# Substitutions in a nanobody directed at a bacterial transposase

The target was a bacterial transposase: MILPSKHLREDRALITIGAEVLQLLREPKTVSRLWSETKRRRDTATPITYDWFVLALDLLFAMGLIAFERGKVQKTRSAT

The starting nanobody, numbered sequentially along the chain, was: EVQLVESGGGLVQAGGSLRLSCVASGIISDDHILAWYRQPPGNERDWVATISGDATMYADSVKGRFTVSRDNAKNTLYLQMNSLEPEDTATYYCWDLNRDIWGQGTLVTVSS

Here is the predicted structure of the unmutated complex.
């Protein structure tokens, strides 16, 4: 597999990003607002790209931790 | 064919502690995304905690009380549960997201 070690590191980053996103979801938020807040919260020492942010959202969705309702992302009951 | 086996469940008084184990029959490494879920009686399976490498996430209801960890040499995932409440009563399952496999579950009953 061409990228197994790269996927391993991305998986760790995705869980860290995912945890930050869940902390921001005290109320439903648009993807755009979540992206802005996630980017702002991260120090310049560990910037993320939008692609990594989207992958983190996909992970949270696959785990049943977020849902899209009325154009916004919110925590599911499972995440609370 | 990897299998996961949970253990450590039982009856405990509110305020007590339990440590759950999930032993894999195959290698689990830092790259695996491993999780604990629980299913209260008569309810849906809810997420509890996730670990991958050193990164962890917790459901709001368990933050500060539960700690997920692992021992890769033993292919074992752990859940340390402290300050248990009756609402923590459930069957607890481990999940290896990378393999998409679940254990059979271990029952935790917290009495008031």
């Amino acid at each position: 597999m061409i990228l197994p070690s790269k996927h391993l590191r991305e998986d760790r980053a995705l869980i860290t990003i995912g945890a930050e996103v869940l902390q921001l979801l005290r109320e439903p938020k648009t993807v755009s607002r979540l992206w802005s807040e996630t980017k702002r919260r991260r120090d310049t020492a560990t910037p993320i790209t939008y692609d990594w942010f989207v992958l983190a959202l996909d992970l949270l969705f696959a785990m049943g931790l977020i849902a899209f309702e009325r154009g916004k992302v919110q925590k599911t009951r499972s995440a609370t | 064919e990897v299998q996961l086996v949970e253990s450590g469940g039982g009856l405990v008084q509110a305020g007590g502690s339990l440590r759950l184990s999930c032993v894999a029959s195959g290698i689990i490494s830092d790259d695996h995304i491993l999780a604990w879920y629980r299913q209260p009686p008569g309810n849906e399976r809810d997420w509890v905690a996730t670990i991958s490498g050193d990164a962890t996430m917790y459901a709001d209801s368990v933050k500060g009380r539960f700690t997920v960890s692992r021992d890769n040499a033993k292919n074992t995932l752990y859940l340390q549960m402290n300050s248990l409440e009756p609402e923590d009563t459930a069957t607890y399952y481990c999940w290896d997201l990378n393999r998409d496999i679940w254990g059979q579950g271990t029952l935790v009953t917290v009495s008031s």

All structures and outcomes described here were computed predictions, not measurements.

## Round 1: positions 50 and 55

With binder threonine 50 and alanine 55 both changed to isoleucine, predicted binding strength was far lower than for the parent, the starting nanobody. In CDR2, Thr50 had rested against target Met63 and Ala55 against target Ile15. The variant could not be placed reliably on the target. Added bulk may have spoiled the fit, but neither substitution could be blamed separately, and both were dropped.

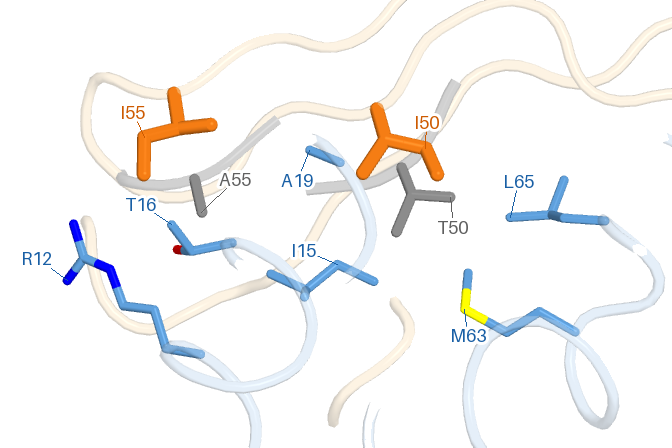
Threonine 50 and alanine 55 to isoleucine near target Ile15 and Met63, with old side chains gray, new ones orange and target residues blue. Here and below, any dashes link polar atoms that lie close in one sampled model; a bond that most other predictions lack is treated as absent in the text.

## Round 2: position 97

Changing binder leucine 97 to tyrosine tightened the predicted grip on the target. In CDR3, Leu97 had touched only target Leu59, whereas the longer aromatic side chain also reached Ala62, plausibly covering more of this nonpolar helical surface. The binder shifted, bringing its Trp95 against target Ala62, Tyr37 against Met63 and Thr50 against Ile15, while its Trp47 left target Leu22 and Ser78. This variant became the parent.

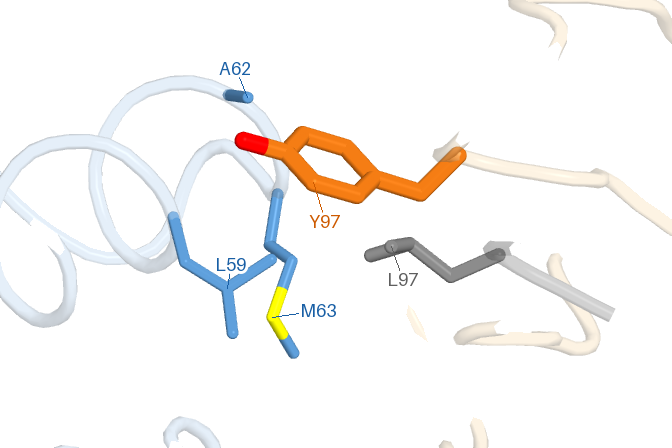
Leucine 97 to tyrosine, beside target Leu59, Ala62 and Met63.

## Round 3: positions 52 and 95

With serine 52 to leucine and tryptophan 95 to isoleucine in place, modelled binding was much weaker than for the parent. Binder Ser52 had lain against target Ile15, and Trp95 had covered target Ala62 and Met63. No dependable complex emerged. Crowding in CDR2 or loss of the broad CDR3 ring could have been responsible, and the parent was retained.

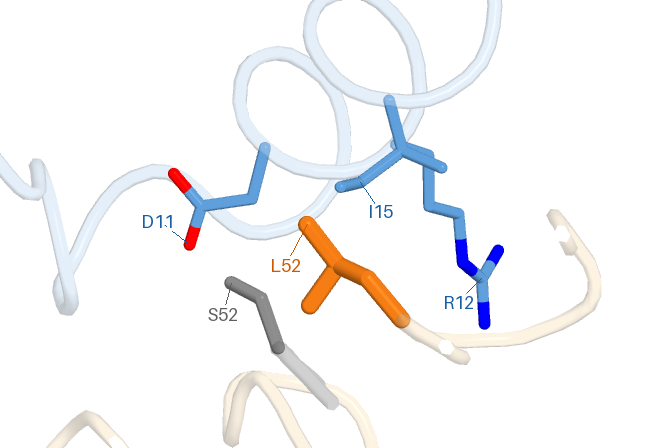
Serine 52 to leucine, near target Asp11, Arg12 and Ile15.

## Round 4: position 59

Applied to the parent, alanine 59 to lysine strongly disfavored predicted binding. Neither side chain at this CDR2 position made a lasting contact with the target. The binder moved, however, and its Tyr37 and Trp95 lost their packing against target Met63. The contacts did not reveal why lysine had this effect, and the variant was set aside.

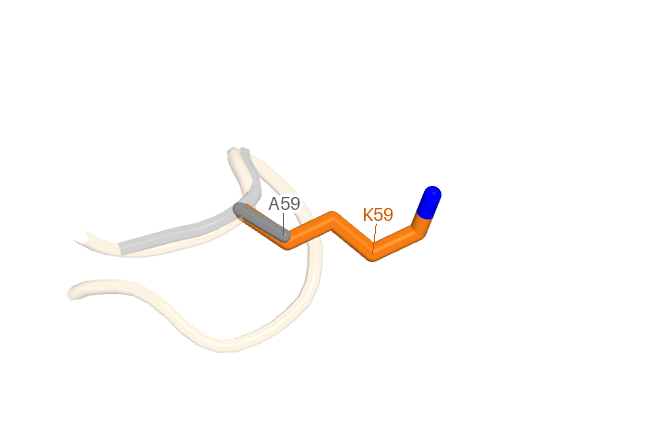
Alanine 59 to lysine, with the old binder overlaid on the new pose and no target residue close enough to draw.

## Round 5: position 97

For the tyrosine 97 to arginine variant, computed binding strength persisted at about the parent's level. The binder nevertheless sat differently. Instead of covering target Leu59 and Ala62, Arg97 lay against target Thr16 and formed a salt bridge with Glu20, close to the like charge of Arg42. The tie therefore did not show that arginine suited the original nonpolar patch. Tyr97 was kept.

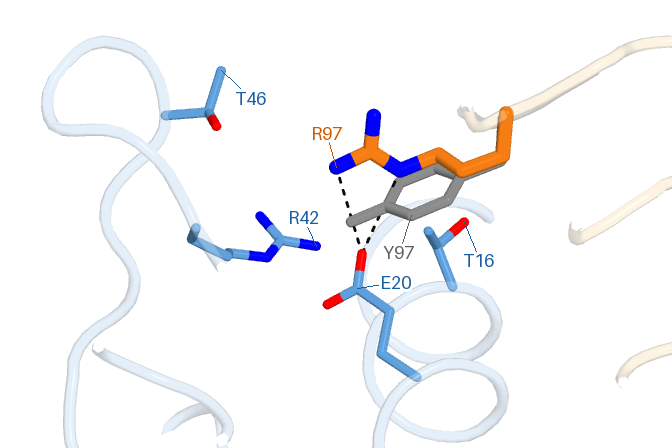
Tyrosine 97 to arginine near target Thr16, Glu20 and Arg42, with the old binder overlaid on the new pose.

## Round 6: positions 52 and 59

Predicted binding strength for the variant combining serine 52 to aspartate with alanine 59 to lysine was higher than for the parent. Binder Asp52 kept serine's contact with target Ile15 and added hydrogen bonds to the backbone of Leu14 and Ile15, a role well suited to a short carboxylate. Where alanine had offered nothing steady, Lys59 hydrogen-bonded to the backbone of target Ser78.

Binder Asp46 also bonded to Ser78, while Met57 exchanged target Met63 for Leu22 and binder Ala55 left target Ile15. Since lysine alone had been harmful on the same parent, aspartate appeared to make the difference, although whether lysine helped alongside it was unresolved. Both were carried forward.

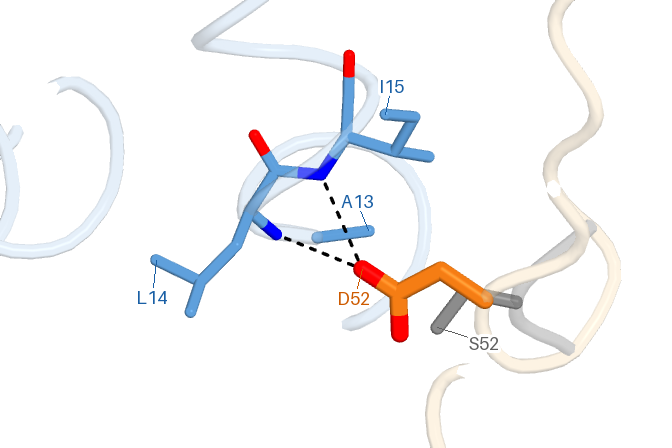
Serine 52 to aspartate, beside target Ala13, Leu14 and Ile15.

## Round 7: position 50

Changing binder threonine 50 to lysine greatly loosened the modelled grip. Thr50 had nestled against target Ile15 and Met63, and the variant found no convincing placement. A long, charged side chain was probably hard to accommodate between these hydrophobic residues. Threonine stayed.

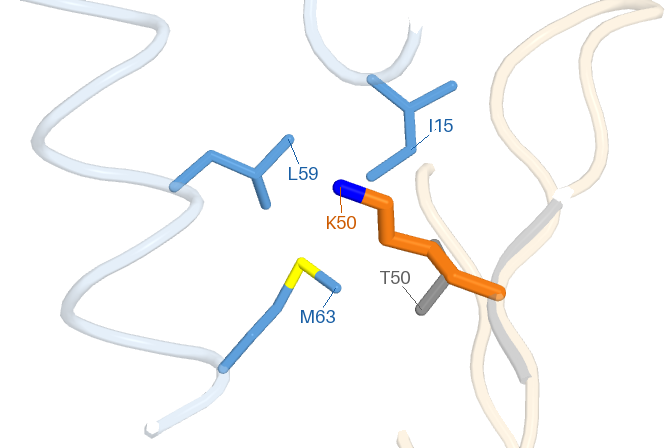
Threonine 50 to lysine, overlaid on the parent's pose near target Ile15, Leu59 and Met63.

## Round 8: positions 31 and 54

With aspartate 31 to glutamine and aspartate 54 to leucine in place, predicted binding was stronger than for the parent. Binder position 31, in CDR1, had no stable target contact before or after. Asp54, in CDR2, had pressed against the similarly charged target Glu10, which leucine only grazed. Relief of repulsion was a likely explanation, though the substitutions were not tested separately. Both entered the parent.

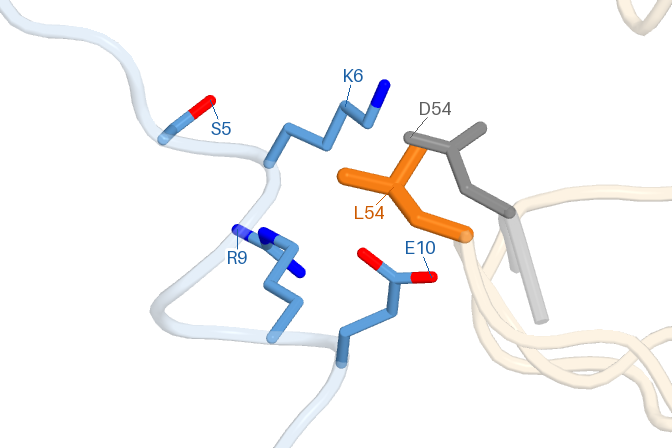
Aspartate 54 to leucine, near target Lys6, Arg9 and Glu10.

## Round 9: position 52

Applied to the parent, aspartate 52 to tyrosine strongly disfavored computed binding. Tyrosine touched target Ile15 and Asp11 and hydrogen-bonded to the latter, but gave up the backbone bonds to Leu14 and Ile15. The binder shifted, drawing its Thr50 off target Ile15. The new contacts apparently could not replace aspartate's anchoring, so Asp52 remained.

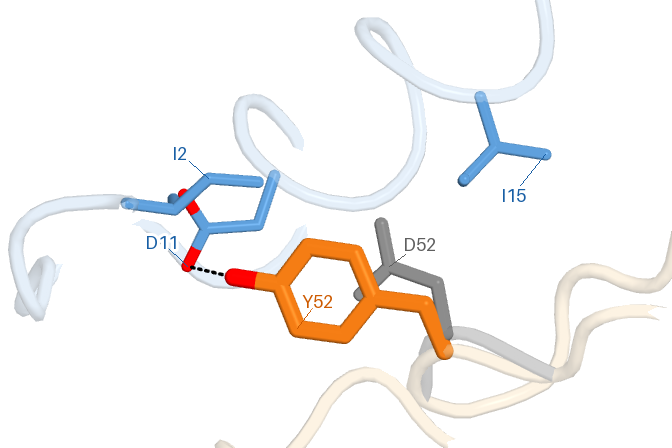
Aspartate 52 to tyrosine near target Ile2, Asp11 and Ile15, with the old binder overlaid on the new pose.

## Round 10: position 33

For the isoleucine 33 to phenylalanine variant, predicted binding strength shrank sharply. In CDR1, Ile33 had touched target Leu59, and the ring reached Leu14 and Ile15 as well. However, binder Asp52 lost its backbone bonds to those same residues, and Tyr37 stopped packing against target Met63. The extra hydrophobic contact seemed to displace more useful interactions, and the substitution was dropped.

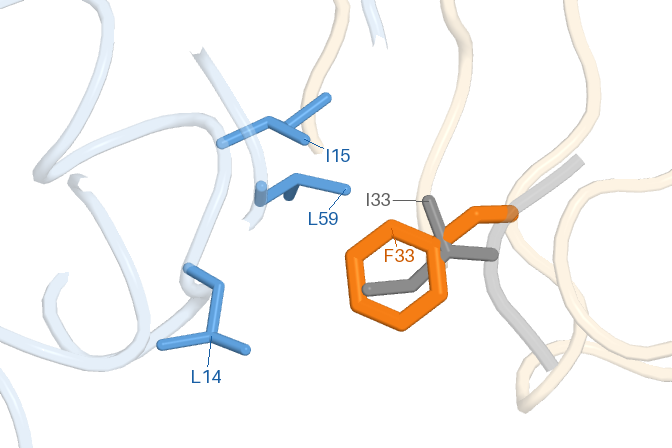
Isoleucine 33 to phenylalanine, beside target Leu14, Ile15 and Leu59.

## Round 11: position 57

Modelled binding strength for the methionine 57 to leucine variant seemed level with the parent. This CDR2 side chain still met target Ile15 and Ala19 but no longer reached Leu22. A shorter hydrophobic residue thus appeared sufficient along this helix. With no clear gain, Met57 was retained.

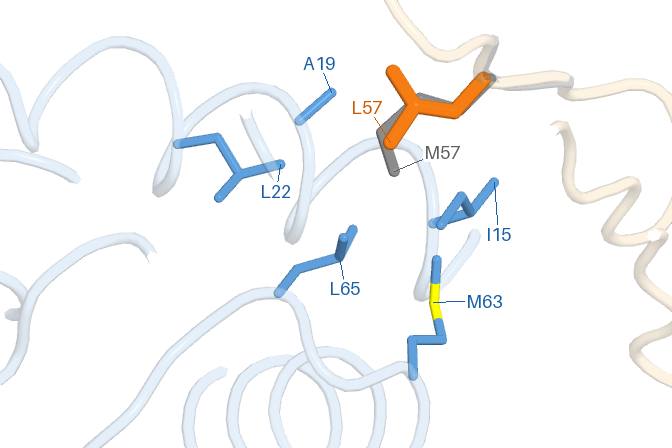
Methionine 57 to leucine, near target Ile15, Ala19 and Leu22.

## Round 12: positions 50 and 54

The binder was altered by threonine 50 to isoleucine and leucine 54 to methionine, and its predicted grip stayed much as it was. Isoleucine, branched like threonine, preserved the contacts with target Ile15 and Met63. Met54 remained peripheral, brushing target Leu8 as well as Glu10. Binder Trp47 gained a hydrogen bond to the target Ser78 backbone, while Tyr37 lost its packing on target Met63. Neither substitution was adopted.

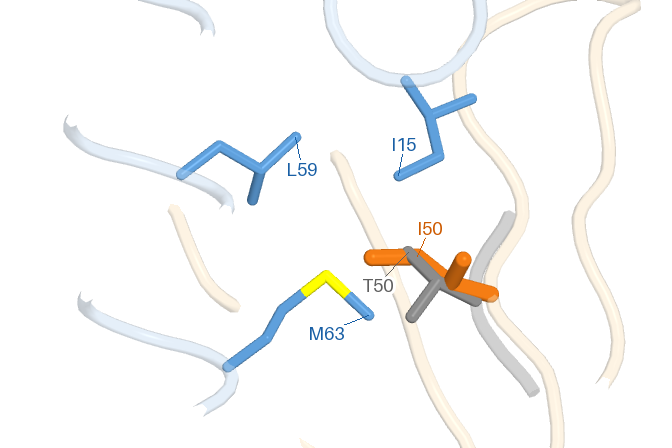
Threonine 50 to isoleucine, beside target Ile15, Leu59 and Met63.

## Round 13: positions 50 and 97

With threonine 50 and tyrosine 97 both changed to phenylalanine, computed binding was much weaker than for the parent. Each position kept its target partners, but binder Tyr37, Trp47 and Trp95 all lost their packing against target Met63. A ring at position 50 may have crowded them away, although removal of the tyrosine hydroxyl could also have mattered. The parent stood.

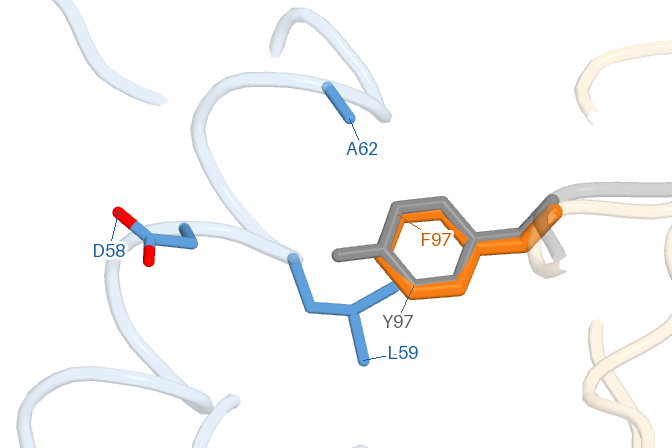
Tyrosine 97 to phenylalanine, beside target Asp58, Leu59 and Ala62.

## Round 14: positions 52 and 57

Applied together, aspartate 52 to tryptophan and methionine 57 to tryptophan strongly disfavored predicted binding. Binder Asp52 had bonded to the target backbone, and Met57 had lain along target Ile15, Ala19 and Leu22. No trustworthy arrangement was found for the variant. Two bulky rings probably overfilled the space around Ile15, besides removing the carboxylate, and both were discarded.

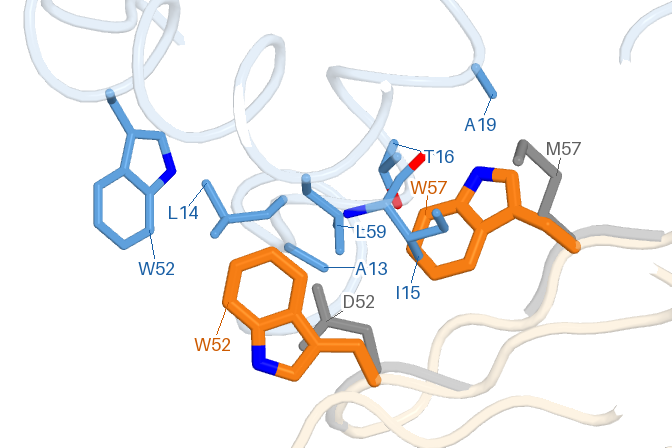
Aspartate 52 and methionine 57 to tryptophan, overlaid on the parent's pose near target Leu14, Ile15 and Ala19.

## Round 15: position 97

For the tyrosine 97 to tryptophan variant, expected binding strength fell steeply. Tyrosine had fitted against target Leu59 and Ala62, whereas the variant's position on the target was uncertain. Aromatic character alone was evidently insufficient, perhaps because the wider indole did not fit. Tyr97 stayed.

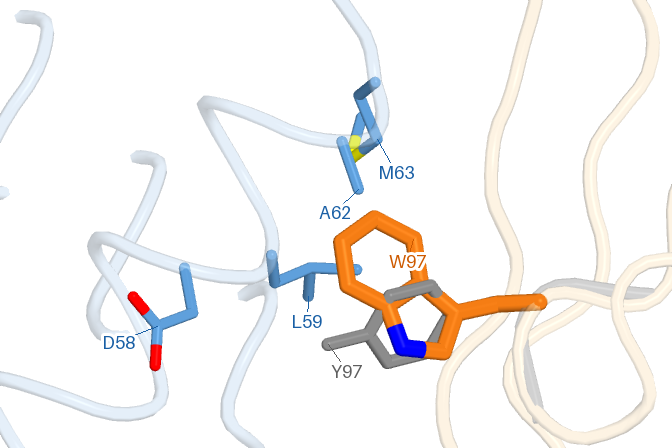
Tyrosine 97 to tryptophan, overlaid on the parent's pose near target Leu59, Ala62 and Met63.

## Round 16: positions 52 and 55

Predicted binding strength for the variant pairing aspartate 52 to leucine with alanine 55 to glycine was far lower than for the parent. Leucine touched target Leu3, Asp11 and Ile15, but its side chain could not hydrogen-bond. Glycine gave up alanine's contact with target Glu10 and scarcely reached Ile15, and the binder shifted. Loss of the aspartate anchor was a plausible cause, though a more flexible CDR2 may have contributed. Neither substitution was kept.

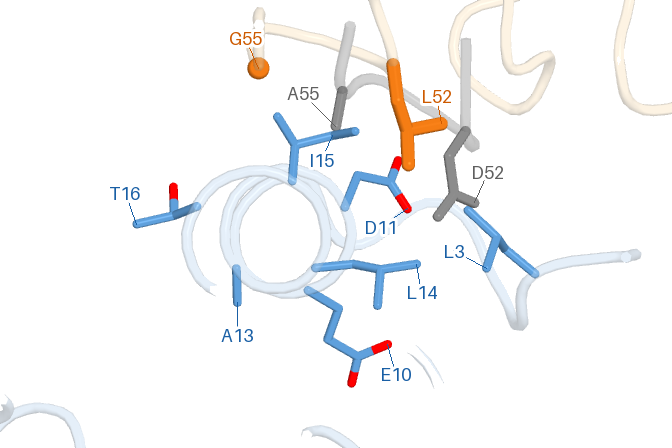
Aspartate 52 to leucine and alanine 55 to glycine, near target Leu3, Glu10, Asp11 and Ile15.

## Round 17: positions 55 and 59

The binder was altered by alanine 55 to isoleucine and lysine 59 to aspartate, which greatly loosened its modelled grip. Ile55 kept contact with target Glu10 and added Ile15. Asp59 replaced the bond to the target Ser78 backbone with a salt bridge to Arg77. Meanwhile, binder Asp46 lost its bond to target Ser78, and Met57 left target Leu22. These exchanges did not clearly explain so large a decline. The parent was unchanged.

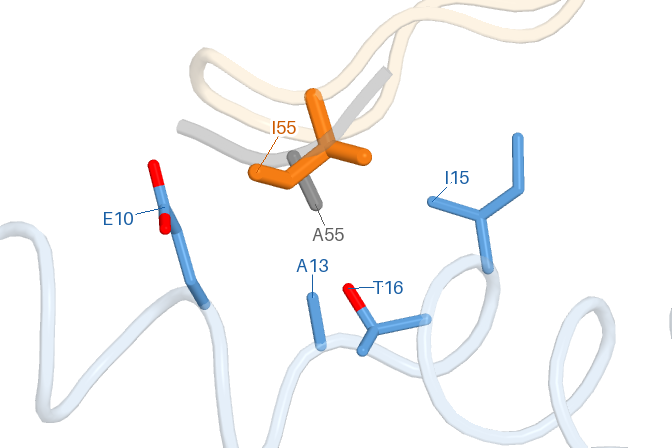
Alanine 55 to isoleucine, near target Glu10, Ala13, Ile15 and Thr16.

## Round 18: position 33

With isoleucine 33 to tyrosine in place, predicted binding was weaker than for the parent. The ring added target Ile15 to the existing Leu59 contact, but binder Asp52 lost its bond to target Leu14, Asp46 its bond to Ser78, and Tyr37 its packing on Met63. The penalty was smaller than with phenylalanine, possibly because Asp52 still held the target Ile15 backbone. Ile33 was retained.

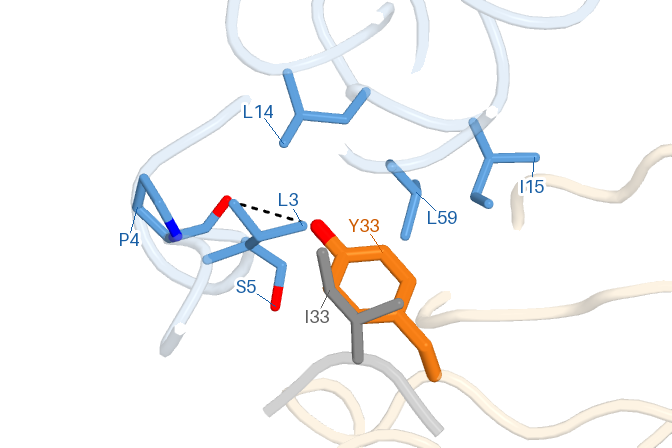
Isoleucine 33 to tyrosine, near target Leu14, Ile15 and Leu59.

## Round 19: position 97

Applied to the parent, tyrosine 97 to leucine strongly disfavored computed binding. This reversion kept the contact with target Leu59 but surrendered Ala62, and a new contact between binder Ala55 and target Ile15 did not compensate. As in round 2, tyrosine's reach appeared to matter, and it was kept.

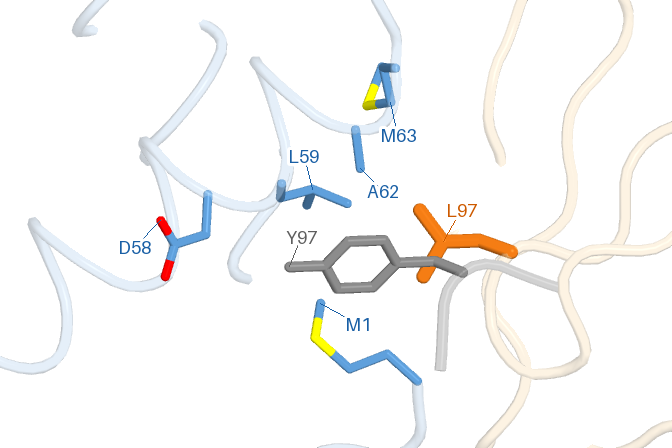
Tyrosine 97 to leucine, beside target Leu59, Ala62 and Met63.

## The final design and the target's preferences

The best design was the parent established in round 8: EVQLVESGGGLVQAGGSLRLSCVASGIISDQHILAWYRQPPGNERDWVATIDGLATMYKDSVKGRFTVSRDNAKNTLYLQMNSLEPEDTATYYCWDYNRDIWGQGTLVTVSS

It carried aspartate 31 to glutamine, serine 52 to aspartate, aspartate 54 to leucine, alanine 59 to lysine and leucine 97 to tyrosine. Its interface was modelled with confidence, and its predicted binding was far stronger than that of the starting nanobody.

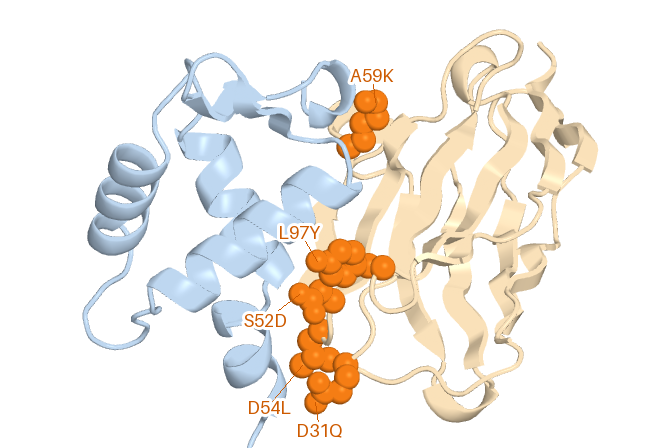
The final complex, with the target pale blue, the binder pale orange and side chains that differ from the start as orange spheres.

The predictions favored close hydrophobic coverage of target Leu59, Ala62 and Met63, supplied by binder Ile33, framework Tyr37 and Trp47, and CDR3 Trp95 and Tyr97. Around target Ile15, they favored a compact residue at binder position 50 (threonine, with isoleucine tolerated in one pairing), methionine or leucine at 57, and aspartate at 52 to bond with the target backbone. Binder Lys59 reached target Ser78 but was acceptable only alongside Asp52, and an uncharged residue at 54 appeared to suit the neighborhood of target Glu10.

The predictions argued against aromatic rings at binder position 33, lysine at 50, and leucine or tryptophan at 97. Every variant with a bulky residue at 52 also fared poorly, as did the paired substitutions that replaced Ala55 or Trp95 or introduced Phe50. Added contact was no guarantee of gain, particularly when it cost the backbone hydrogen bonds at target Leu14 and Ile15.